# Mutating a minibinder against a Burkholderiales bacteriophage-related protein

The starting design is a 79-residue minibinder that rests three helices against the strands and loops of a bacteriophage-related protein from Burkholderiales.

Target sequence, possibly one domain of the protein: MITLSVPVRNGRLAVIGQALDAGAAGGLLRLYSAPRPDIGQALAEQVLLAEVRLPQPCMGSLEGGRLVFAPIGQALCRRSGVAAWARLCNSDGRWVADLDAGLPESGAEVELSKLQVFAGGAVNVELAELTE

Starting design: NFRDTEAELQEVYAELDPHDRAALIARRENVLENIAAIKAYMETLDPVADADEWESHENALRFNYKLLRYIDELLAELQ

The predicted pose of the binder on its target:
């Protein structure tokens, strides 16, 4: 196991932000029901609850090994369910990162205003961040 | 935002298979469950003190009623 300096950890997080920003449009945040898939596992029972376009540039701040996304705001839901995790995708919809989703104070990378969502309703993404 | 909700509704309409009666019936049952759940949740809200949340749920109800009507129209055409 290697121990990385803060500038190197920031640099690795910037690669993620750059992957999300690379297209002509911003990247995507997709909210899903449980369970969060293991690496390499295809989605099966997970329900896509909502999809929202990320700001471009997506990075709000990047310091101390912590990338805080620029404000994302409201996601409109097409299906009802309980949000459990989120997928960050580039502008072409390709997978970049999977994150936990939860209420503020849950410790999840994506903080939502509520977890129970309804088709036709909205949910706010209060904060999204990555930590190295 | 009412307009963003209408755009999402149109995308949902496009995803329905107008010739698959069983899938339409299953989706109709889901829509009825949504309506009941939204109404039940709204009974816990104060429309004045919780105005933003109330409006969000009213928009969700409107979405589901429109979808219900659309599904019923498709089912009626599968005579």
């Amino acid at each position: 196991m290697i121990t990385l300096s803060v500038p190197v950890r920031n640099g690795r997080l910037a690669v993620i932000g750059q992957a999300l920003d690379a297209g002509a449009a911003g990247g995507l945040l997709r909210l899903y029901s449980a369970p969060r898939p293991d690496i390499g596992q295809a989605l099966a029972e997970q329900v896509l609850l909502a999809e929202v376009r990320l700001p471009q540039p997506c990075m709000g701040s990047l310091e101390g090994g912590r990338l805080v996304f620029a404000p994302i705001g409201q996601a409109l839901c097409r299906r009802s369910g309980v949000a459990a995790w989120a997928r960050l995708c580039n502008s072409d919809g390709r997978w970049v990162a999977d994150l936990d989703a939860g209420l503020p104070e849950s410790g999840a990378e994506v903080e939502l205003s509520k977890l129970q969502v309804f088709a036709g309703g909205a949910v706010n993404v209060e904060l999204a961040e990555l930590t190295e | 935002n009412f307009r963003d909700t209408e755009a999402e509704l149109q995308e949902v309409y496009a995803e329905l298979d107008p010739h698959d009666r069983a899938a339409l019936i299953a989706r109709r049952e889901n829509v009825l469950e949504n309506i009941a759940a939204i109404k039940a949740y709204m009974e816990t809200l104060d429309p004045v003190a919780d105005a933003d949340e109330w409006e969000s749920h009213e928009n969700a109800l409107r979405f589901n009623y429109k979808l219900l009507r659309y599904i019923d129209e498709l089912l009626a055409e599968l005579q």

On binder helix 1, E8, E11 and E15 form salt bridges with target R78. Helix 2 places R27 against the similarly charged target R79, hydrogen-bonds to target S80 through N34, and meets target F118 with A37 and I38. On helix 3, H57 also touches F118, while A60, F63 and N64 lie along target A119 and G120.

All structures and binding effects described here come from computation rather than measurement. Each variant is compared with the reference, meaning the best design so far.

## 1. E11K

Problem: What follows from reversing the charge at binder position 11, on helix 1?

Solution: E11K scores above the starting design and becomes the reference. The glutamate forms a salt bridge with target R78, whereas the lysine has no stable contact with the target. The contacts do not explain the gain, but this salt bridge is evidently dispensable in the model.

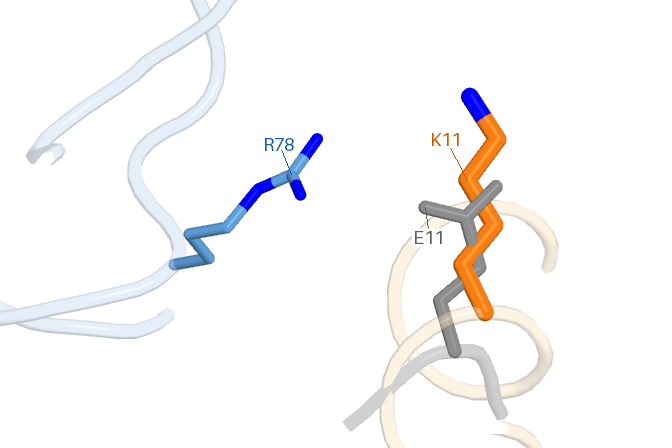
E11K near target R78, with the old side chain in gray, the new one in orange and the target in blue. These views use one predicted model apiece and draw its polar contacts as dashes; a bond that most other predictions lack is treated as absent in the text.

## 2. N34S

Problem: How does a smaller polar residue fare in place of binder N34, on helix 2?

Solution: N34S scores about level with the reference and is not kept. Asparagine and serine both hydrogen-bond to target S80, which suggests that either can serve as its partner.

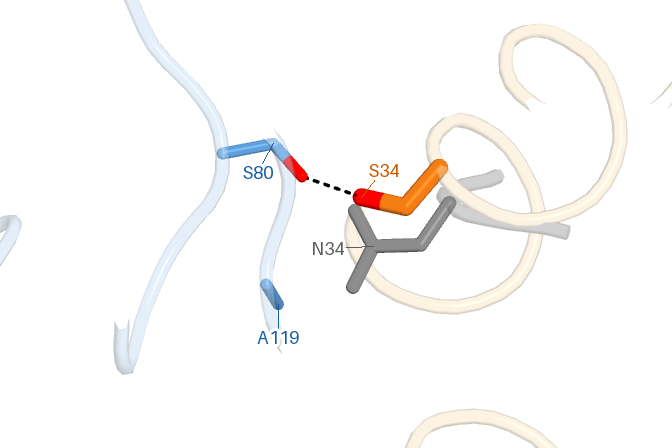
N34S with target S80 and A119.

## 3. F63L

Problem: What happens when leucine replaces the aromatic F63 on binder helix 3?

Solution: F63L is strongly disfavored by the calculation. The phenylalanine lies against target A119 and G120, but the leucine variant cannot be placed reliably on the target. Glycine leaves its backbone exposed, and a flat ring may cover that surface better than a branched side chain.

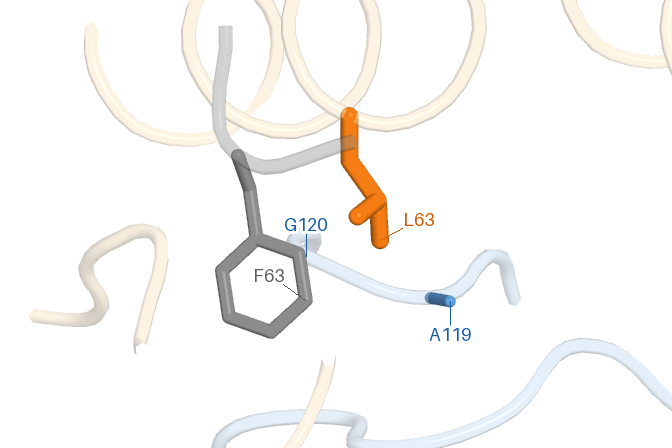
F63L with target A119 and G120.

## 4. A37F

Problem: What is the effect of exchanging a methyl side chain for an aromatic one at position 37 of binder helix 2?

Solution: A37F is expected to reduce affinity greatly. Alanine sits against target F118, and with phenylalanine the binding arrangement becomes uncertain. Aromatic rings often pair well, but here there may be too little room for a second one.

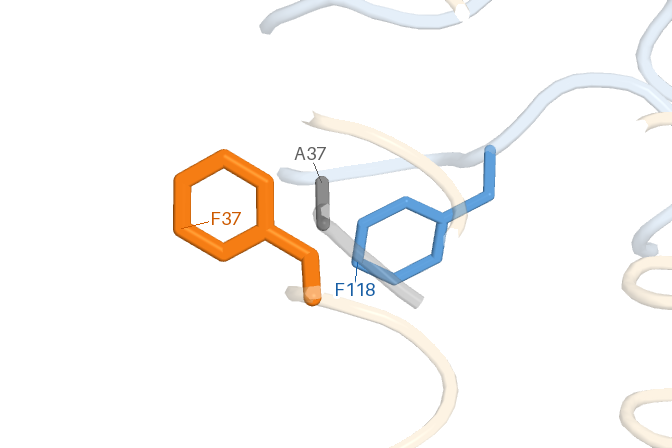
A37F beside target F118.

## 5. E8G

Problem: How does the design respond to glycine at position 8 of binder helix 1?

Solution: E8G scores far below the reference. The glutamate forms a salt bridge with target R78, while the variant yields no dependable model of the complex. Glycine both removes the side chain and tends to destabilize helices, so the loss cannot be assigned to charge alone.

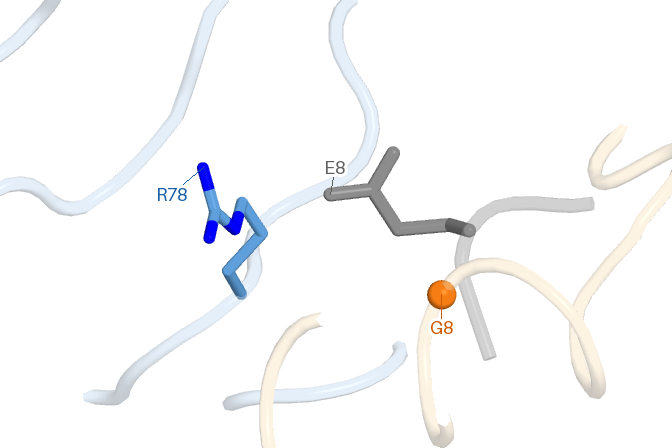
E8G near target R78.

## 6. N30E

Problem: What does a negative charge do at binder position 30, on helix 2?

Solution: N30E is expected to enhance affinity and joins E11K in the reference. Asparagine only grazes target R79, whereas glutamate forms a salt bridge with it. The added reach and charge probably account for the gain, and may also offset repulsion between R79 and binder R27.

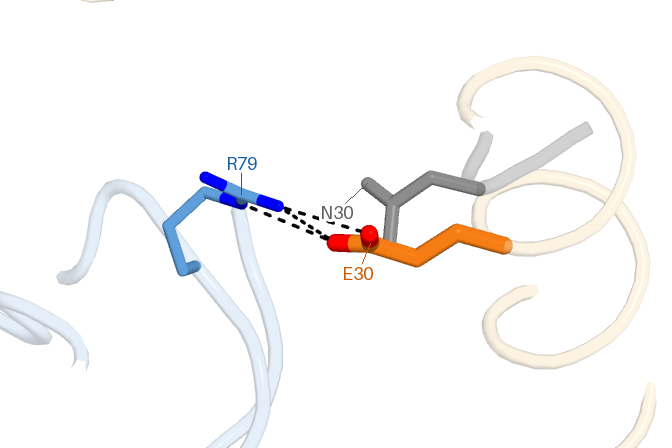
N30E beside target R79.

## 7. E8L

Problem: What happens when binder E8 becomes a hydrophobic leucine?

Solution: E8L is strongly favored by the calculation, making E8L/E11K/N30E the reference. Before the mutation, E8 rests against target L76 and R78 and forms a salt bridge with the latter. Leucine gives up the bridge but still touches both residues. This spot seems to reward nonpolar contact, which L76 and the hydrocarbon stem of R78 can both offer. Leucine also suits a helix and avoids the cost of drawing a charged group out of water.

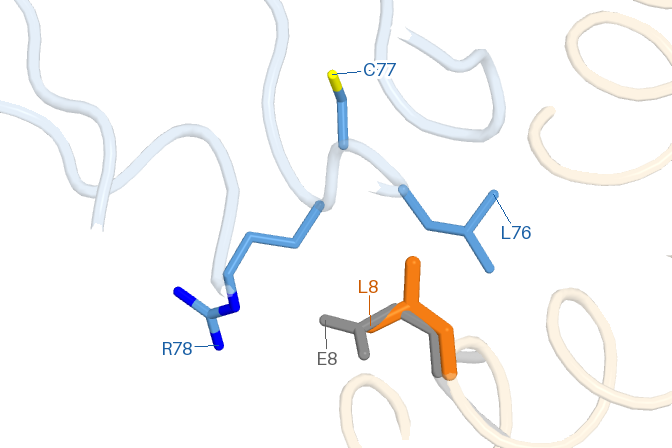
E8L with target L76, C77 and R78.

## 8. S56D

Problem: How does aspartate compare with serine at position 56 of binder helix 3?

Solution: S56D is computed to be favorable and is carried into the reference. Serine only brushes target G121 and A122. Aspartate settles against both, hydrogen-bonds to the A122 backbone and forms a salt bridge with target K114. Elsewhere, binder E30 gains close contact with target R79. The carboxylate likely helps by engaging a positive side chain and the backbone at once.

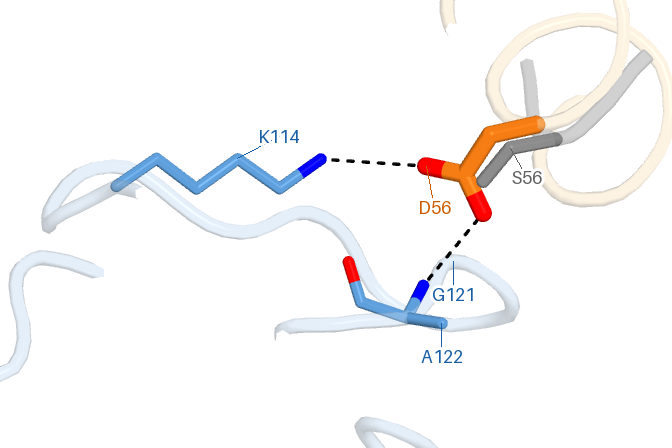
S56D with target K114, G121 and A122.

## 9. A60Y

Problem: What comes of placing tyrosine at binder position 60, one turn further along helix 3?

Solution: A60Y is expected to hurt binding substantially. Alanine touches target G120, and tyrosine extends that contact to F118 and G121. However, binder D56 loses its salt bridge with target K114 and its packing against G121, and binder E30 loses its packing against target R79. The bulky ring probably disturbs the close fit of helix 3, costing more than its own contacts add.

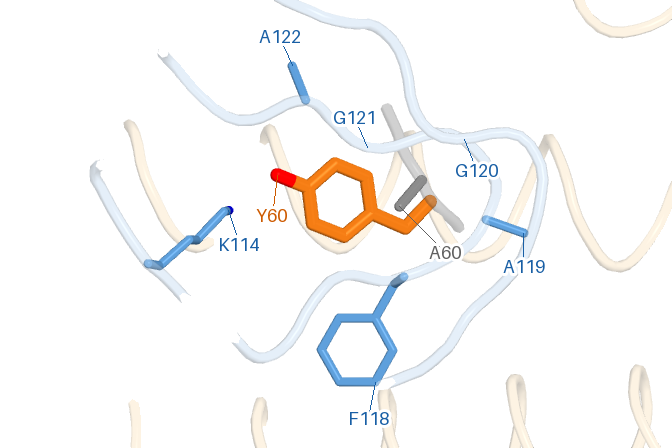
A60Y with target K114 and the stretch from F118 to A122.

## 10. F63A

Problem: How does the design fare with alanine in place of binder F63?

Solution: F63A is computed to be highly unfavorable. Where the ring covers target A119 and G120, alanine scarcely reaches G120. A new contact between binder D4 and target L76 does not compensate. Together with F63L, this suggests that the position needs a broad ring, since neither smaller nonpolar residue substitutes for it.

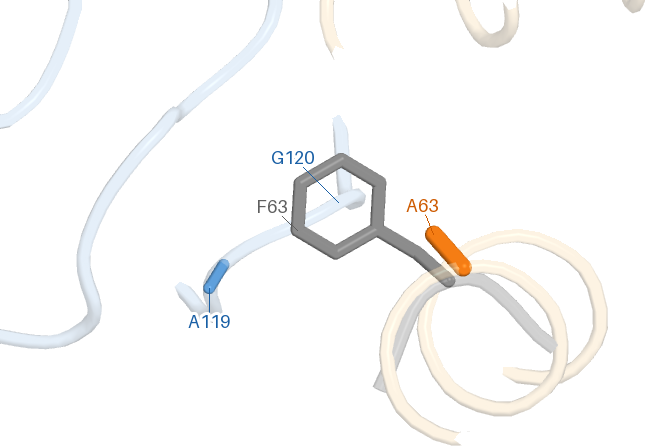
F63A with target A119 and G120.

## 11. N64S

Problem: What is the effect of serine at binder position 64, on helix 3?

Solution: N64S scores below the reference. Asparagine hydrogen-bonds to the backbone of target A119, while serine makes only a glancing contact, probably because it is too short. Packing is also lost between binder A60 and target G120, and between binder E30 and target R79. The same exchange at position 34 preserves a hydrogen bond, which may explain why the two outcomes differ.

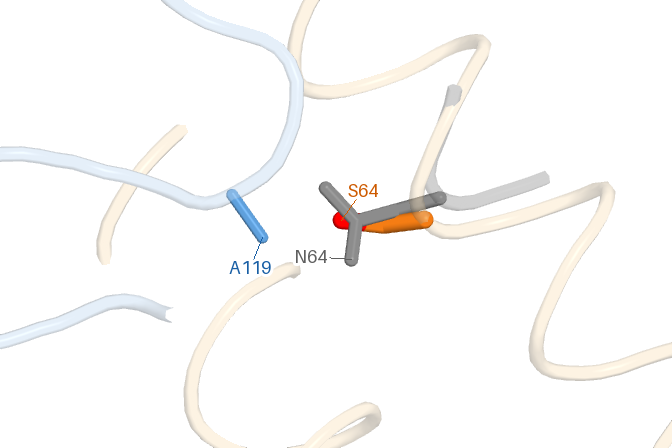
N64S beside target A119.

## 12. N64W

Problem: What if binder N64 becomes tryptophan?

Solution: N64W is heavily disfavored by the calculation. Asparagine supplies the hydrogen bond to the target A119 backbone, but the variant's placement is too uncertain for contacts to be assigned. Tryptophan can donate a hydrogen bond, yet its large ring probably cannot fit in the required orientation. Both mutations at this position point to a need for a polar group at the proper distance.

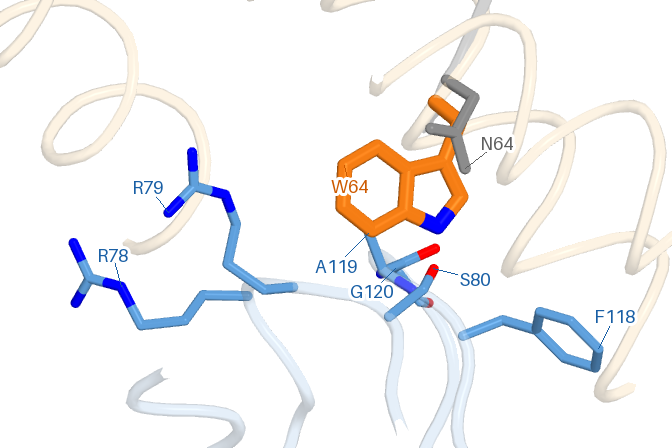
N64W superimposed on the reference pose, with target R78, R79, S80, F118, A119 and G120.

## 13. H57L

Problem: How does leucine compare with histidine at position 57 of binder helix 3?

Solution: H57L leaves predicted affinity about unchanged, so the reference keeps histidine. Both side chains lie against target F118, although binder A37 loses its contact with that ring in the variant. Position 57 appears to provide general packing that does not depend on histidine's polar atoms.

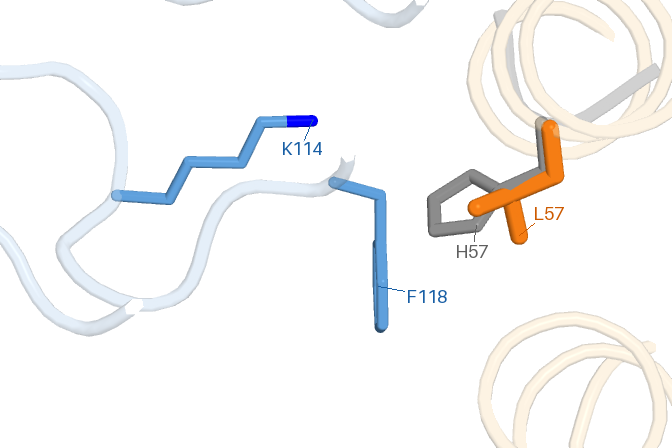
H57L with target K114 and F118.

## 14. A37F

Problem: What does A37F do on binder helix 2 now that the reference also carries E8L/N30E/S56D?

Solution: A37F again scores far below the reference. This time the phenylalanine is modelled against target F118, as alanine is. However, binder E30 no longer fits closely against target R79, nor binder D56 against target G121. A large penalty in both backgrounds supports the inference that bulk here keeps the binder from seating properly.

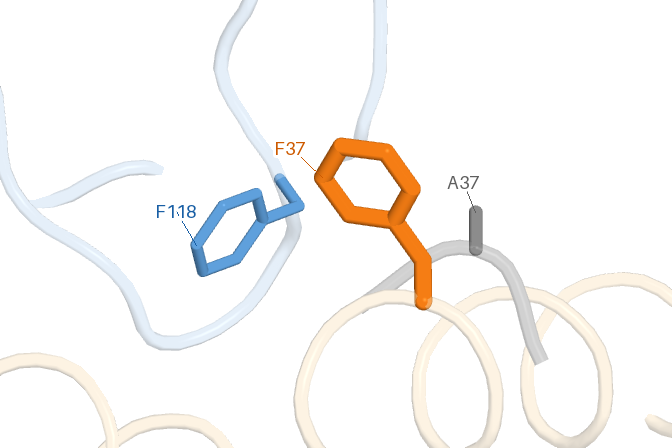
A37F in the updated background, beside target F118.

## 15. L8D

Problem: What happens when binder position 8 takes an acidic residue again, this time aspartate?

Solution: L8D is expected to reduce affinity sharply. Leucine touches target L76 and R78, whereas aspartate touches only L76 and forms no salt bridge. Binder E30 also loses its packing against target R79. Aspartate likely puts charge beside a nonpolar surface without a compensating partner, and it is a poorer helix former than leucine.

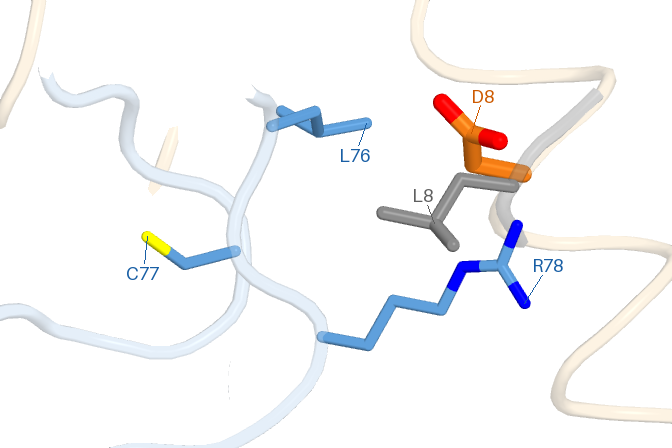
L8D with target L76, C77 and R78.

## 16. D56E

Problem: What does lengthening the acidic side chain at binder position 56 do?

Solution: D56E is computed to be roughly neutral, and aspartate stays. Glutamate retains the salt bridge with target K114, the packing against G121 and A122, and the hydrogen bond to the A122 backbone, so either length seems to fit. Binder E30 loses its packing against target R79 here too, which suggests that this loss alone does not explain the penalties in other variants.

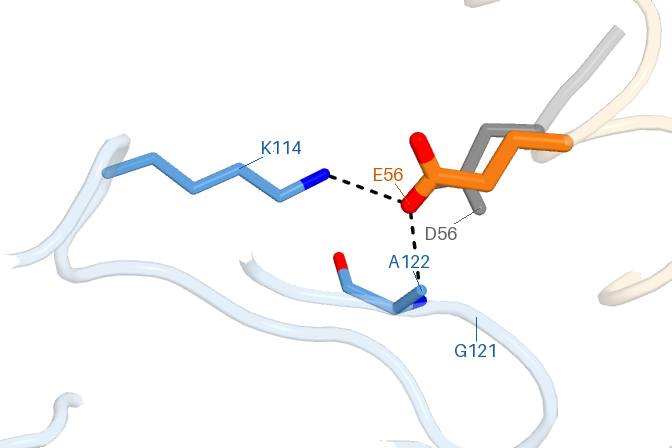
D56E with target K114, G121 and A122.

## 17. D4L

Problem: How does leucine fare at binder position 4, one turn before L8 on helix 1?

Solution: D4L scores about the same as the reference and is not adopted. Aspartate and leucine both merely skim target L76, and binder E30 again loses its packing against target R79. Position 4 probably lies too near the rim of the interface for a nonpolar side chain to bury much surface.

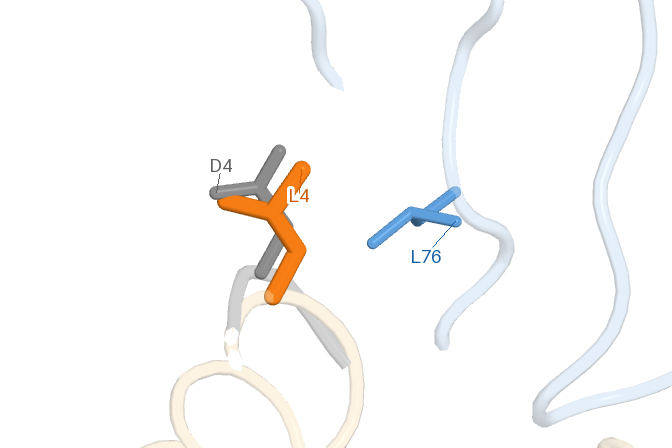
D4L near target L76.

## The resulting design

The best design overall is E8L/E11K/N30E/S56D, with the sequence: NFRDTEALLQKVYAELDPHDRAALIARREEVLENIAAIKAYMETLDPVADADEWEDHENALRFNYKLLRYIDELLAELQ

It scores far above the starting design, and its interface is predicted with confidence.

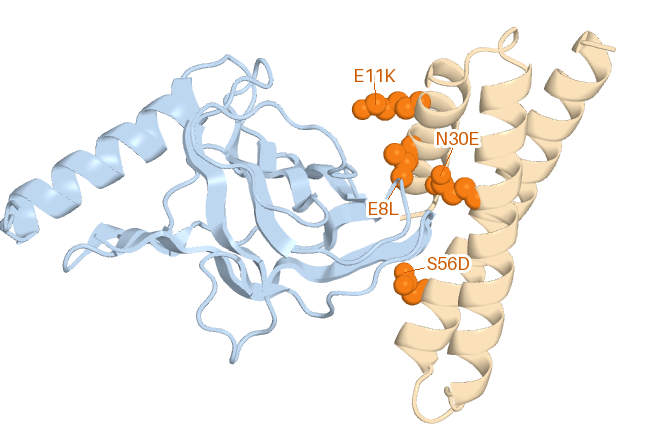
The whole complex, with the target in pale blue, the binder in pale orange and the E8L/E11K/N30E/S56D side chains as orange spheres.

## What this target wants from a binder

The predictions favor a nonpolar side chain, leucine, at binder position 8 against target L76 and R78. They favor acids where these reach a positive partner: glutamate at 30 for target R79, and aspartate or glutamate at 56 for target K114 and the A122 backbone. A salt bridge is not always worth keeping, however, since the favored mutations at 8 and 11 each remove one.

Along target A119 and G120, the calculation prefers a binder with a small alanine at 60, an aromatic phenylalanine at 63 and a hydrogen-bonding asparagine at 64. Target F118 is met by binder A37, I38, Y41 and H57, although 38 and 41 are untested. There is some latitude in the binder for serine at 34 and for leucine at 4 or 57.

The changes to avoid, according to the predictions, are large rings at binder positions 37, 60 and 64, glycine or aspartate at 8, removal of the ring at 63, and a side chain at 64 too short to hydrogen-bond to the target backbone.